Side-chain replacements in an antibody Fv designed against a MarR-type protein

The starting design was an antibody Fv, modelled with loops from both chains resting on a largely helical surface of its target, a bacterial HTH marR-type domain-containing protein. Every structure and outcome described here reflects a computed view of the interface, and none was measured in a laboratory.

Target sequence: MSSSEPDTWFRFVRAHRCLIREIERRLAAAGLPAYAWYDALWGLESGPNGTRRMNELADVMAIERYNLTRLIDRLEAEGLVARSRASDDGRGACASITESGKVLRKKMWQIYEGAVDELFLAQFDDQQQRFFSDALERAASAARNSSRAV

Starting design: VH: EVQLVQSGAEVKKPGASVKVSCKASGYIDLKDYTHWVRQAPGQGLEWIGGINPYEDTTKYRQKFQGRVTMTADTSTSTVYMELSSLRSEDTAVYYCARPDGRGRGGFRRRRLEVWGQGTLVTVSS VL: DVQVTQSPSSLSASVGDRVTITCRSSQSKSPMALRNRLSWYLHKPGKAPQLLIYEGSKRASGVPDRFSGSGSGTDFTLTISSLQPEDFATYYCMQAQVSSVTFGQGTKVEIK

Predicted complex (target, then binder):
Amino acid sequence: MSSSEPDTWFRFVRAHRCLIREIERRLAAAGLPAYAWYDALWGLESGPNGTRRMNELADVMAIERYNLTRLIDRLEAEGLVARSRASDDGRGACASITESGKVLRKKMWQIYEGAVDELFLAQFDDQQQRFFSDALERAASAARNSSRAV
Amino acid sequence: EVQLVQSGAEVKKPGASVKVSCKASGYIDLKDYTHWVRQAPGQGLEWIGGINPYEDTTKYRQKFQGRVTMTADTSTSTVYMELSSLRSEDTAVYYCARPDGRGRGGFRRRRLEVWGQGTLVTVSS
Amino acid sequence: DVQVTQSPSSLSASVGDRVTITCRSSQSKSPMALRNRLSWYLHKPGKAPQLLIYEGSKRASGVPDRFSGSGSGTDFTLTISSLQPEDFATYYCMQAQVSSVTFGQGTKVEIK
């Protein structure tokens, strides 16, 4: 196999890892928490009245429920998220973003927006971005549909 | 068919303030920046600053830092630019401008597709 | 800070002439990123500026094909292949950044 042949899959994985690592470095340099905090806070803020059931939030973030629970525990301890019970049986869990959580998310957005635009979006023109966006969604949908076929 | 409609011309004395409005009609994604650009007589286009109404984020050219404030009212799809401590050299036509807003904001924020009609601000004794 | 320099500052030309305007950016982190963020505008007295070219070379909707953009690295060119009477105006290149834009100083095209 030619050593010059690009491996698209490895390049996707490495690009994602490099981008997240640089975003994390910039957040840390600004005294802000890890990217996963932004992802969770935005996942809640975009929900009805800033609220989601824990299962729904895990689906929105595409992460395992256990990892979400650990993250929400940390956010709640910082006053950024509040838990409540779902209405139907009193045992389901919901999480809501607080006003402090929204303030933090907006601070992180300033760093995140800059990094994503500079490092990722700027590398593509409109046509390339549209193609890439559609291609990535096809792959994500295939993965989601494979899970449901079980 | 996005249109930006600005408030009318203003005549001000040195030391006063002016607040110009820019209202979007038609569909617009307020999750992106609206920019303010001016042209003084005999001069080129000069960027003043921008506001992202959804994020309540502003960025100002350093020259205007401390004299300009940009705000938004998302319920009316309107952004505002206020310039204080006016001087005669602030006499200019002021434009708001932004990306189209019908695409994803990220790849569209690289150009100014939609422009307001302009607002003449005259600063004179 | 990024600076964007146009050349010439003004020119006089006759209808039918080929006109070339250049734009140079003082900095770019990537040639592709600069091209993707480089646009050209036309501005006539009493009217709002109008987008002509975006992403270095793509014509905006409704822009006649006599307008073309080209360039690479930090140097970009707007060409009007056959100047028309309606083309006398001031032309600006613009480089976009994340939250800001930078205009060149402009090139005034006057018809002889």

The prefixes H: and L: mark the binder's heavy and light chains, and residues without a prefix belong to the target. Numbering runs sequentially along each chain instead of following an antibody scheme.

In the starting heavy chain, H:Tyr33 hydrogen-bonded to Glu113, H:Tyr54 lay against Trp42, and H:Glu55 paired with Arg105 while touching Trp109. The arginine-rich CDR-H3 reached Glu113, Asp126 and the backbone of Leu121 and Phe124. In the light chain, L:Asn36 held the backbone of Ala122 and Phe124, while L:Lys29, L:Arg37 and L:Lys58 formed salt bridges with Glu118, Asp117 and Asp125, respectively. This design was the first reference, meaning the best design so far, on which each round was built and against which it was judged.

Round 1 changed H:tyrosine 33 to arginine in CDR-H1, and the variant was predicted to bind more weakly. The tyrosine had hydrogen-bonded to Glu113. Arginine could in principle pair with that carboxylate, but the complex could not be modelled reliably, which suggests that opposite charge alone did not make up for the tyrosine. The reference stayed as it was.

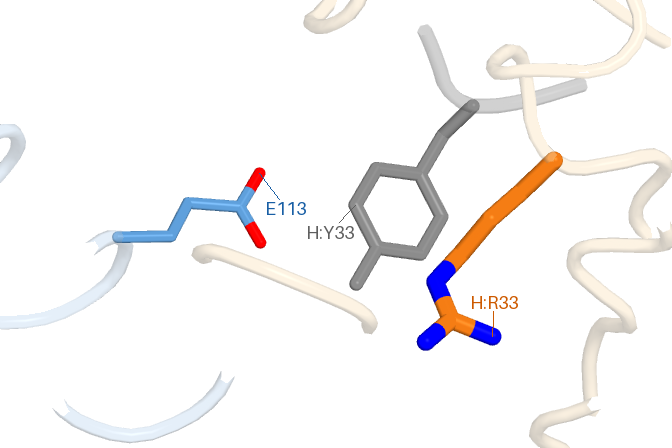
H:tyrosine 33 to arginine beside target Glu113, with the old side chain in gray, the new one in orange and the target residue in blue. The close-ups each come from a single predicted structure, whose polar contacts are dashed; the description keeps to bonds found in a majority of the models.

Round 2 combined H:phenylalanine 107 to glutamine, L:asparagine 36 to serine, L:tyrosine 54 to phenylalanine and L:glutamate 55 to alanine. The predicted effect was negative, and the set was dropped. Neither H:Phe107 in CDR-H3 nor the framework residue L:Tyr54 had kept a consistent contact, whereas L:Asn36 and L:Glu55 had both touched Asp125 and hydrogen-bonded to the nearby backbone. Shortening them may have cost those bonds, but the new pose was uncertain and no single replacement can be blamed.

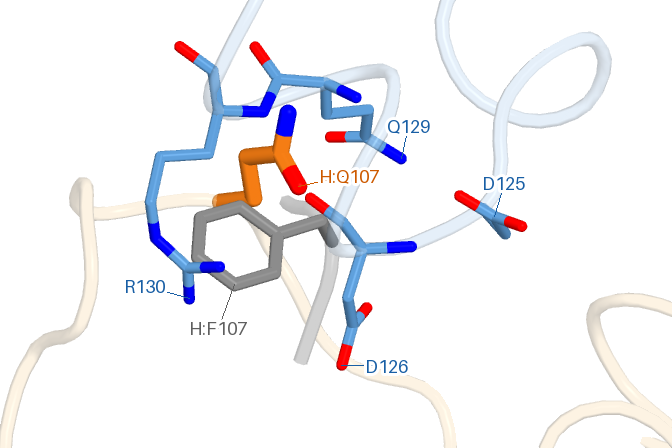
H:phenylalanine 107 to glutamine, with the variant laid onto the earlier design's pose, near target Asp125, Asp126, Gln129 and Arg130.

In round 3, H:tyrosine 33 to phenylalanine was expected to reduce affinity and was not kept. Phenylalanine preserves the ring and lacks only the hydroxyl. Although no trustworthy pose emerged, so small a difference points to the hydrogen bond with Glu113 as part of what tyrosine contributed.

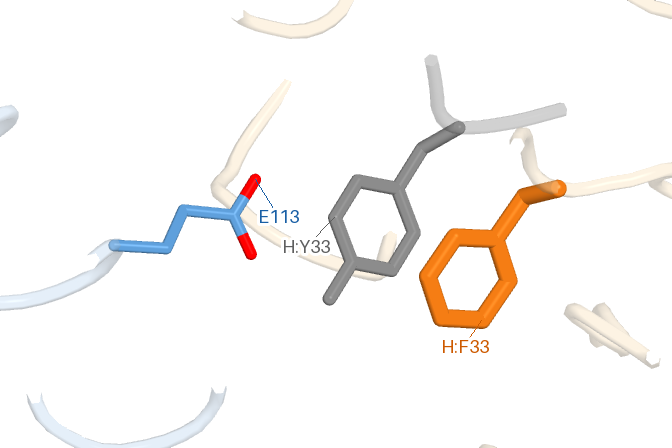
H:tyrosine 33 to phenylalanine, shown with target Glu113.

Round 4 changed L:arginine 37 to lysine in CDR-L1, leaving predicted binding about the same. The arginine's salt bridge to Asp117 disappeared, and the shorter lysine only grazed Ala122. Elsewhere, H:Arg109 gained a salt bridge to Asp126 but came near the like-charged Arg130, and H:Arg110 lost its hydrogen bond to the Phe124 backbone. These gains and losses may have cancelled. The reference kept its arginine.

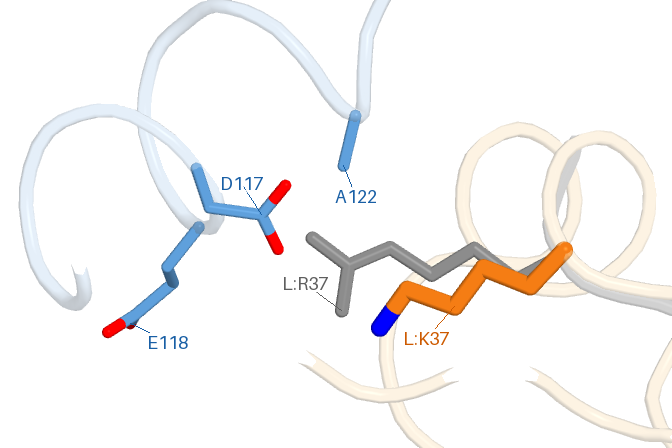
L:arginine 37 to lysine, with target Asp117, Glu118 and Ala122.

Round 5 tried L:glutamate 55 to tyrosine in CDR-L2, with a negative predicted effect. The glutamate had sat close to the like charges of Asp125 and Asp126, yet it had also fitted against both and hydrogen-bonded to the Asp126 backbone. The tyrosine variant could not be placed with confidence. Losing that fit, or adding a bulky ring, perhaps outweighed any relief from repulsion, and glutamate stayed.

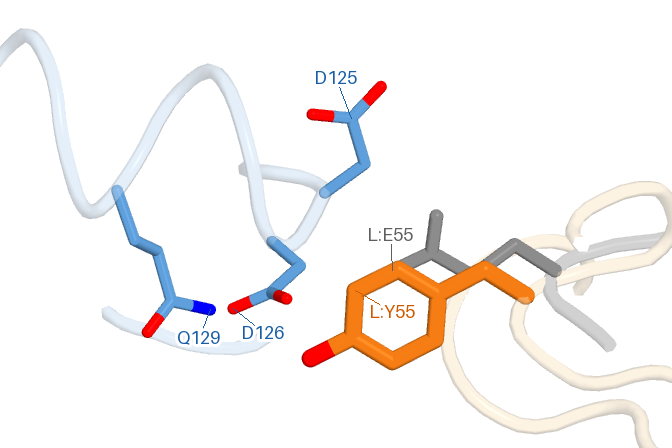
L:glutamate 55 to tyrosine, near target Asp125, Asp126 and Gln129.

Round 6 brought together H:arginine 109 to glutamate, L:alanine 33 to methionine, L:arginine 37 to glutamine and L:valine 98 to arginine. This variant was predicted to bind more weakly and was set aside. The original arginines had paired with Glu113 and Asp117, while L:Ala33 had rested on Ala122 and L:Val98 on Glu113, Gly114 and Asp117. Lost charge pairing and crowding are both plausible causes, but the replacements came together and gave no dependable structure.

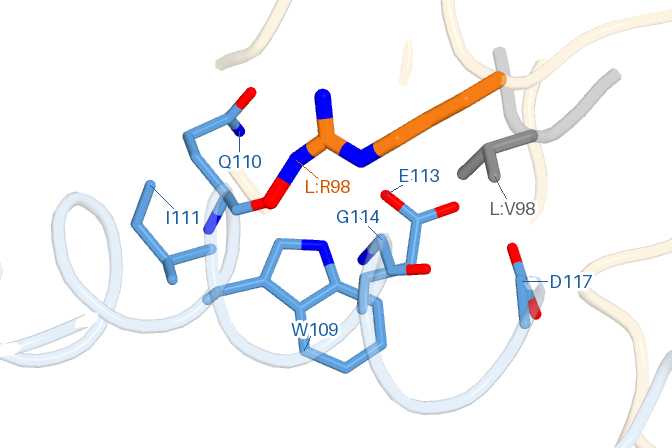
L:valine 98 to arginine, with target residues including Trp109, Glu113, Gly114 and Asp117.

Round 7 changed L:asparagine 36 to lysine in CDR-L1, which was expected to reduce affinity sharply. The asparagine had hydrogen-bonded to the backbone of Ala122 and Phe124 and leaned on Asp125, where a target helix gives way to a loop. Backbone hydrogen bonds demand precise geometry, which a long, flexible lysine probably could not supply, even with an acid nearby. Its position remained unresolved, and the replacement was discarded.

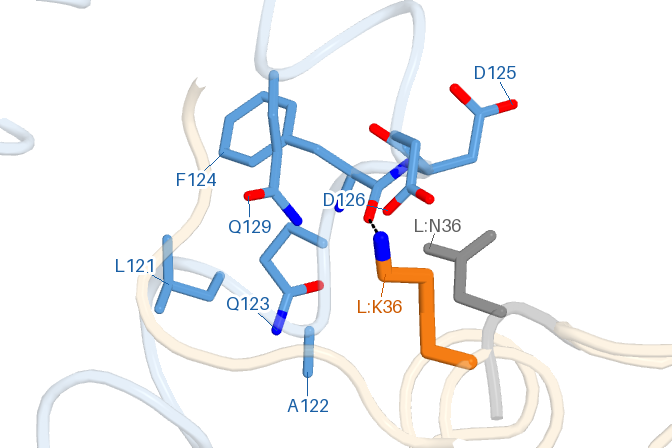
L:asparagine 36 to lysine, beside target Leu121 through Asp126 and Gln129.

Round 8 changed H:phenylalanine 107 to glycine in CDR-H3, and the variant was predicted to bind more tightly. Neither residue touched the target consistently, so the contact changes lay elsewhere. H:Asp56 came against Lys106, and H:Thr57 met Trp109 and hydrogen-bonded to it, while H:Glu55 lost its salt bridge to Arg105 and H:Arg110 its bond to the Phe124 backbone. Glycine's small size and backbone freedom may have let the Fv settle differently. This variant became the reference.

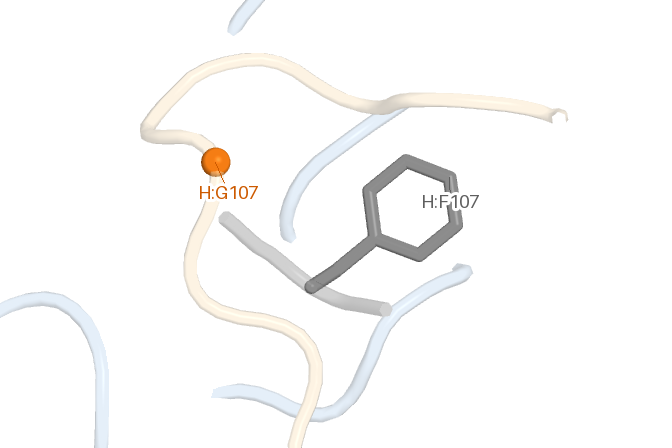
H:phenylalanine 107 to glycine, with the old binder laid onto the new pose and no target residue close enough to draw.

For round 9, L:asparagine 36 to tryptophan, the predicted effect was strongly negative. In the reference, the asparagine still bonded to the Ala122 backbone and touched Asp125. No reliable arrangement was found for tryptophan, and it was not kept. Together with the lysine result, this suggests a site suited to a compact polar side chain.

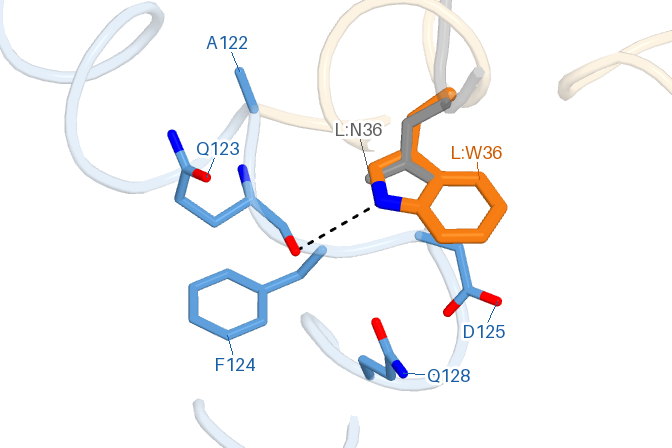
L:asparagine 36 to tryptophan, near target Ala122 through Asp125 and Gln128.

In round 10, L:valine 98 to alanine in CDR-L3 was expected to enhance affinity. Valine had lain against Gly114, Asp117 and Glu118. Alanine sat against Glu113 and Asp117, and its backbone hydrogen-bonded to Asp117, as though the smaller side chain let the loop approach the helix more closely. H:Glu55 also gained contact with Trp42 and a backbone hydrogen bond to Arg105, although H:Thr57 lost its bond to Trp109 and H:Lys59 its links to Gln110 and Glu113. The alanine joined H:Gly107 in the reference.

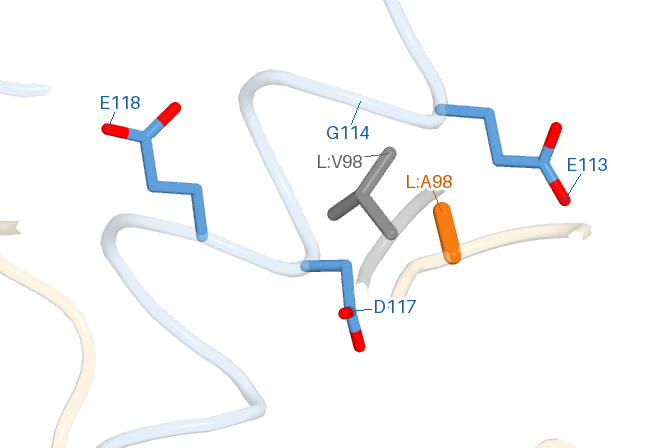
L:valine 98 to alanine, with target Glu113, Gly114, Asp117 and Glu118.

Round 11 changed H:glycine 103 to arginine in CDR-H3, giving a variant predicted to bind much more weakly. Neither residue made a lasting target contact, so the contacts do not explain the result. The loop may need glycine's flexibility here, or may tolerate no further positive charge at this spot. Glycine was retained.

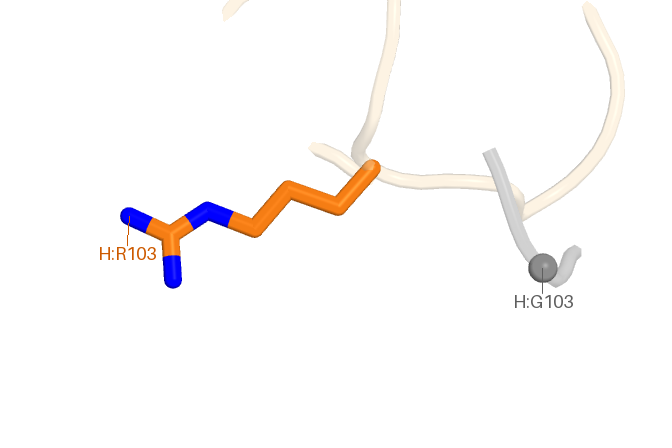
H:glycine 103 to arginine, with the old binder laid onto the new pose and no target residue near enough to be shown.

Round 12 tested L:arginine 37 to leucine, and the predicted effect was negative. Arginine had paired with Asp117 and rested on Ala122, whereas leucine had no charge to offer and scarcely reached Ala122. The heavy chain gained salt bridges from H:Glu55 to Arg105 and from H:Lys59 and H:Arg108 to Glu113. However, H:Glu55 lost its Trp42 contact and backbone bond to Arg105, and H:Asp56 left Lys106. Since lysine had earlier given up the Asp117 bridge at no clear cost, this wider rearrangement may have mattered too. The reference was unchanged.

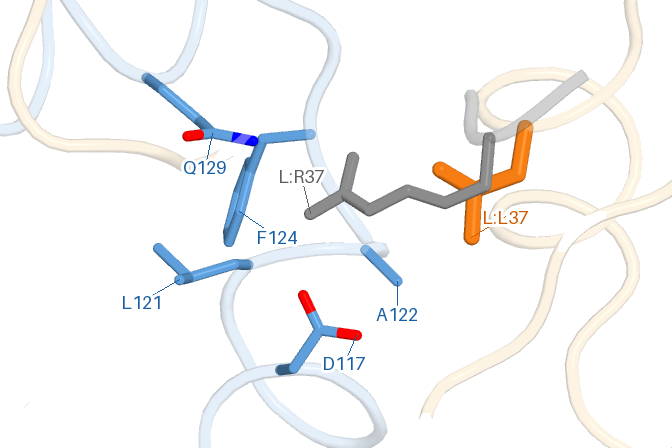
L:arginine 37 to leucine, with target Asp117, Leu121, Ala122, Phe124 and Gln129.

Round 13 combined H:glutamate 55 to valine, L:proline 31 to isoleucine, L:arginine 37 to lysine and L:glutamine 97 to aspartate. Together they were expected to reduce affinity greatly, and none was carried forward. H:Glu55 had touched Trp42 and Trp109, and L:Pro31 had lain on Glu118 and Leu119 with a backbone bond to Gln123. L:Arg37 had paired with Asp117, which L:Gln97 only brushed. A new acid near Asp117 or a loosened CDR-L1 could have contributed, but the pose was too uncertain to tell.

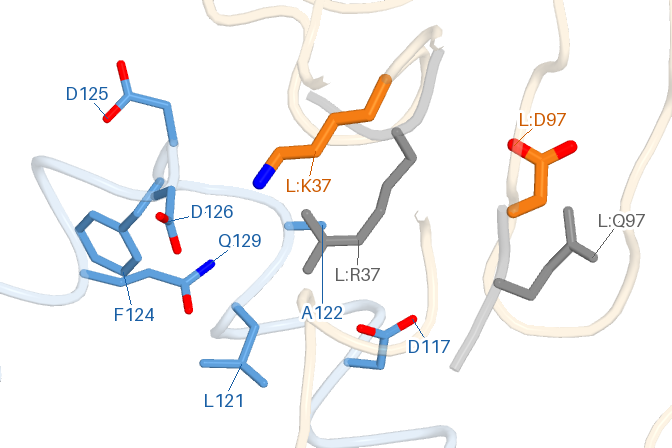
L:arginine 37 to lysine and L:glutamine 97 to aspartate, with target residues including Asp117, Leu121, Ala122 and Phe124.

With H:tyrosine 33 to lysine in round 14, the design was predicted to bind far more weakly. Tyrosine had both hydrogen-bonded to Glu113 and pressed against it, and lysine formed a salt bridge in its place. Read alongside the arginine and phenylalanine variants, this suggests that the position favored ring and hydroxyl together. A charged group pays heavily for shedding water, and a salt bridge does not always repay that cost. Tyrosine stayed.

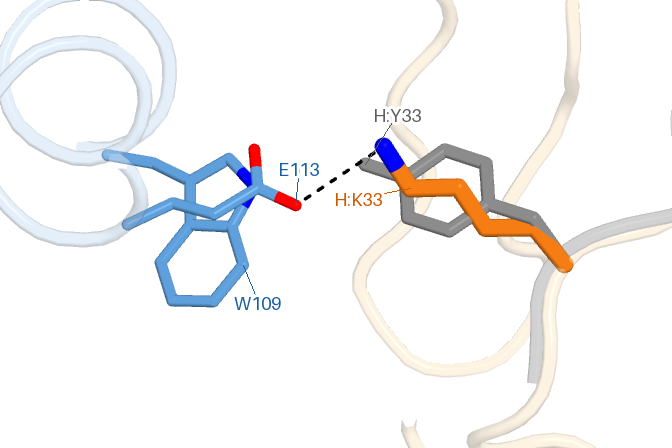
H:tyrosine 33 to lysine, beside target Trp109 and Glu113.

Round 15 combined H:glutamate 55 to histidine, H:threonine 57 to tyrosine, L:methionine 32 to isoleucine and L:arginine 37 to serine. The predicted effect was positive, and the variant became the reference. In CDR-H2, histidine preserved the contacts with Trp42 and Trp109 and the backbone bond to Arg105. Tyrosine lay across Trp109 and Gln110, where threonine had touched the former and hydrogen-bonded to the latter. In CDR-L1, isoleucine met Gln123 in place of methionine's Glu118 and Ala122, and serine gave up arginine's hold on Asp117 and Ala122. The H:Gly107 backbone also gained a hydrogen bond to Gln129. Rings plausibly suit the tryptophan patch, but the credit belongs to the set as a whole.

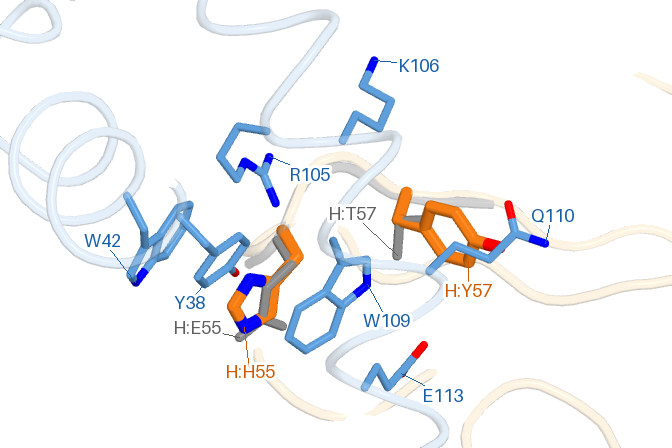
H:glutamate 55 to histidine and H:threonine 57 to tyrosine, with target residues including Trp42, Arg105, Trp109 and Gln110.

In round 16, H:tyrosine 57 to phenylalanine had an essentially neutral predicted effect. Phenylalanine covered Trp109 and Gln110 as tyrosine had, suggesting that the hydroxyl mattered little here, unlike that of H:Tyr33. The salt bridge from H:Arg104 to Asp134 and the bond from H:Gly107 to Gln129 disappeared without an evident penalty. The reference kept tyrosine.

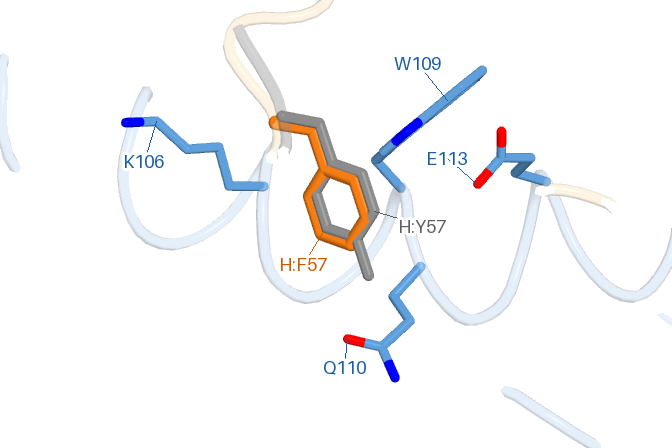
H:tyrosine 57 to phenylalanine, with target Lys106, Trp109, Gln110 and Glu113.

Round 17 changed H:arginine 110 to valine in CDR-H3, and affinity was expected to stay about the same. Arginine had paired with Asp117, bonded to the Leu121 backbone and touched Ala122, while valine made no regular contact. However, H:Arg108 took up a salt bridge with Asp117 and lay against it and Leu121, which probably compensated. The links from H:Arg104 to Asp134 and H:Gly107 to Gln129 were again lost, and valine was not adopted.

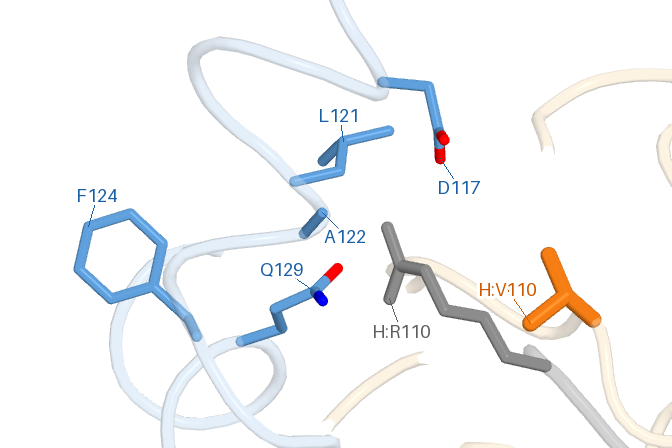
H:arginine 110 to valine, with target Asp117, Leu121, Ala122, Phe124 and Gln129.

The best design overall was the one from round 15, predicted to bind far more tightly than the start, with a confidently modelled interface. It carried H:glutamate 55 to histidine, H:threonine 57 to tyrosine, H:phenylalanine 107 to glycine, L:methionine 32 to isoleucine, L:arginine 37 to serine and L:valine 98 to alanine.

Final design: VH: EVQLVQSGAEVKKPGASVKVSCKASGYIDLKDYTHWVRQAPGQGLEWIGGINPYHDYTKYRQKFQGRVTMTADTSTSTVYMELSSLRSEDTAVYYCARPDGRGRGGGRRRRLEVWGQGTLVTVSS VL: DVQVTQSPSSLSASVGDRVTITCRSSQSKSPIALRNSLSWYLHKPGKAPQLLIYEGSKRASGVPDRFSGSGSGTDFTLTISSLQPEDFATYYCMQAQASSVTFGQGTKVEIK

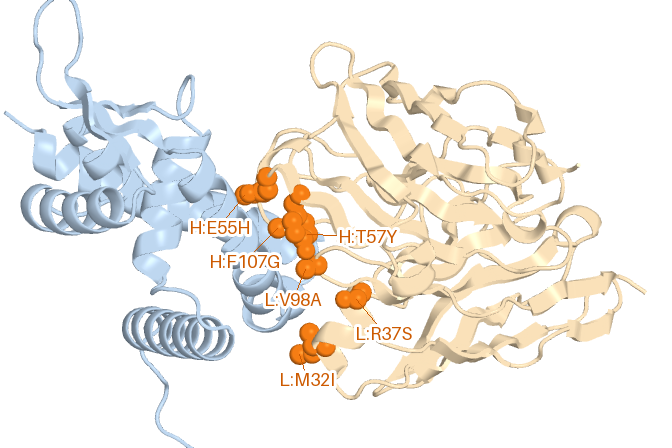
The whole final complex, with the target in pale blue, the binder in pale orange and the side chains that differ from the start as orange spheres.

Against this target, the predictions favored well-placed neutral hydrogen-bonding groups: the ring and hydroxyl of H:Tyr33 at Glu113, and the compact amide of L:Asn36 at the backbone of Ala122 and Phe124. They preferred L:Glu55 to tyrosine at Asp125 and Asp126, despite its charge. The best model covered Trp42, Trp109 and Gln110 with the rings of H:Tyr54, H:His55 and H:Tyr57, though their separate contributions were not established. Small residues were favored at L:Ala98, against the helix, and at H:Gly103 and H:Gly107 within CDR-H3.

Basic side chains met the target's acids, with H:Arg110 at Asp117, L:Lys58 at Asp125, H:Arg111 at Asp126 and H:Arg104 at Asp134, and the partner for Asp117 could come from more than one position. Even so, the predictions did not favor adding positive charge simply because the surface was acidic. They argued against lysine or arginine in place of H:Tyr33, long or bulky side chains in place of L:Asn36, and another arginine in place of H:Gly103.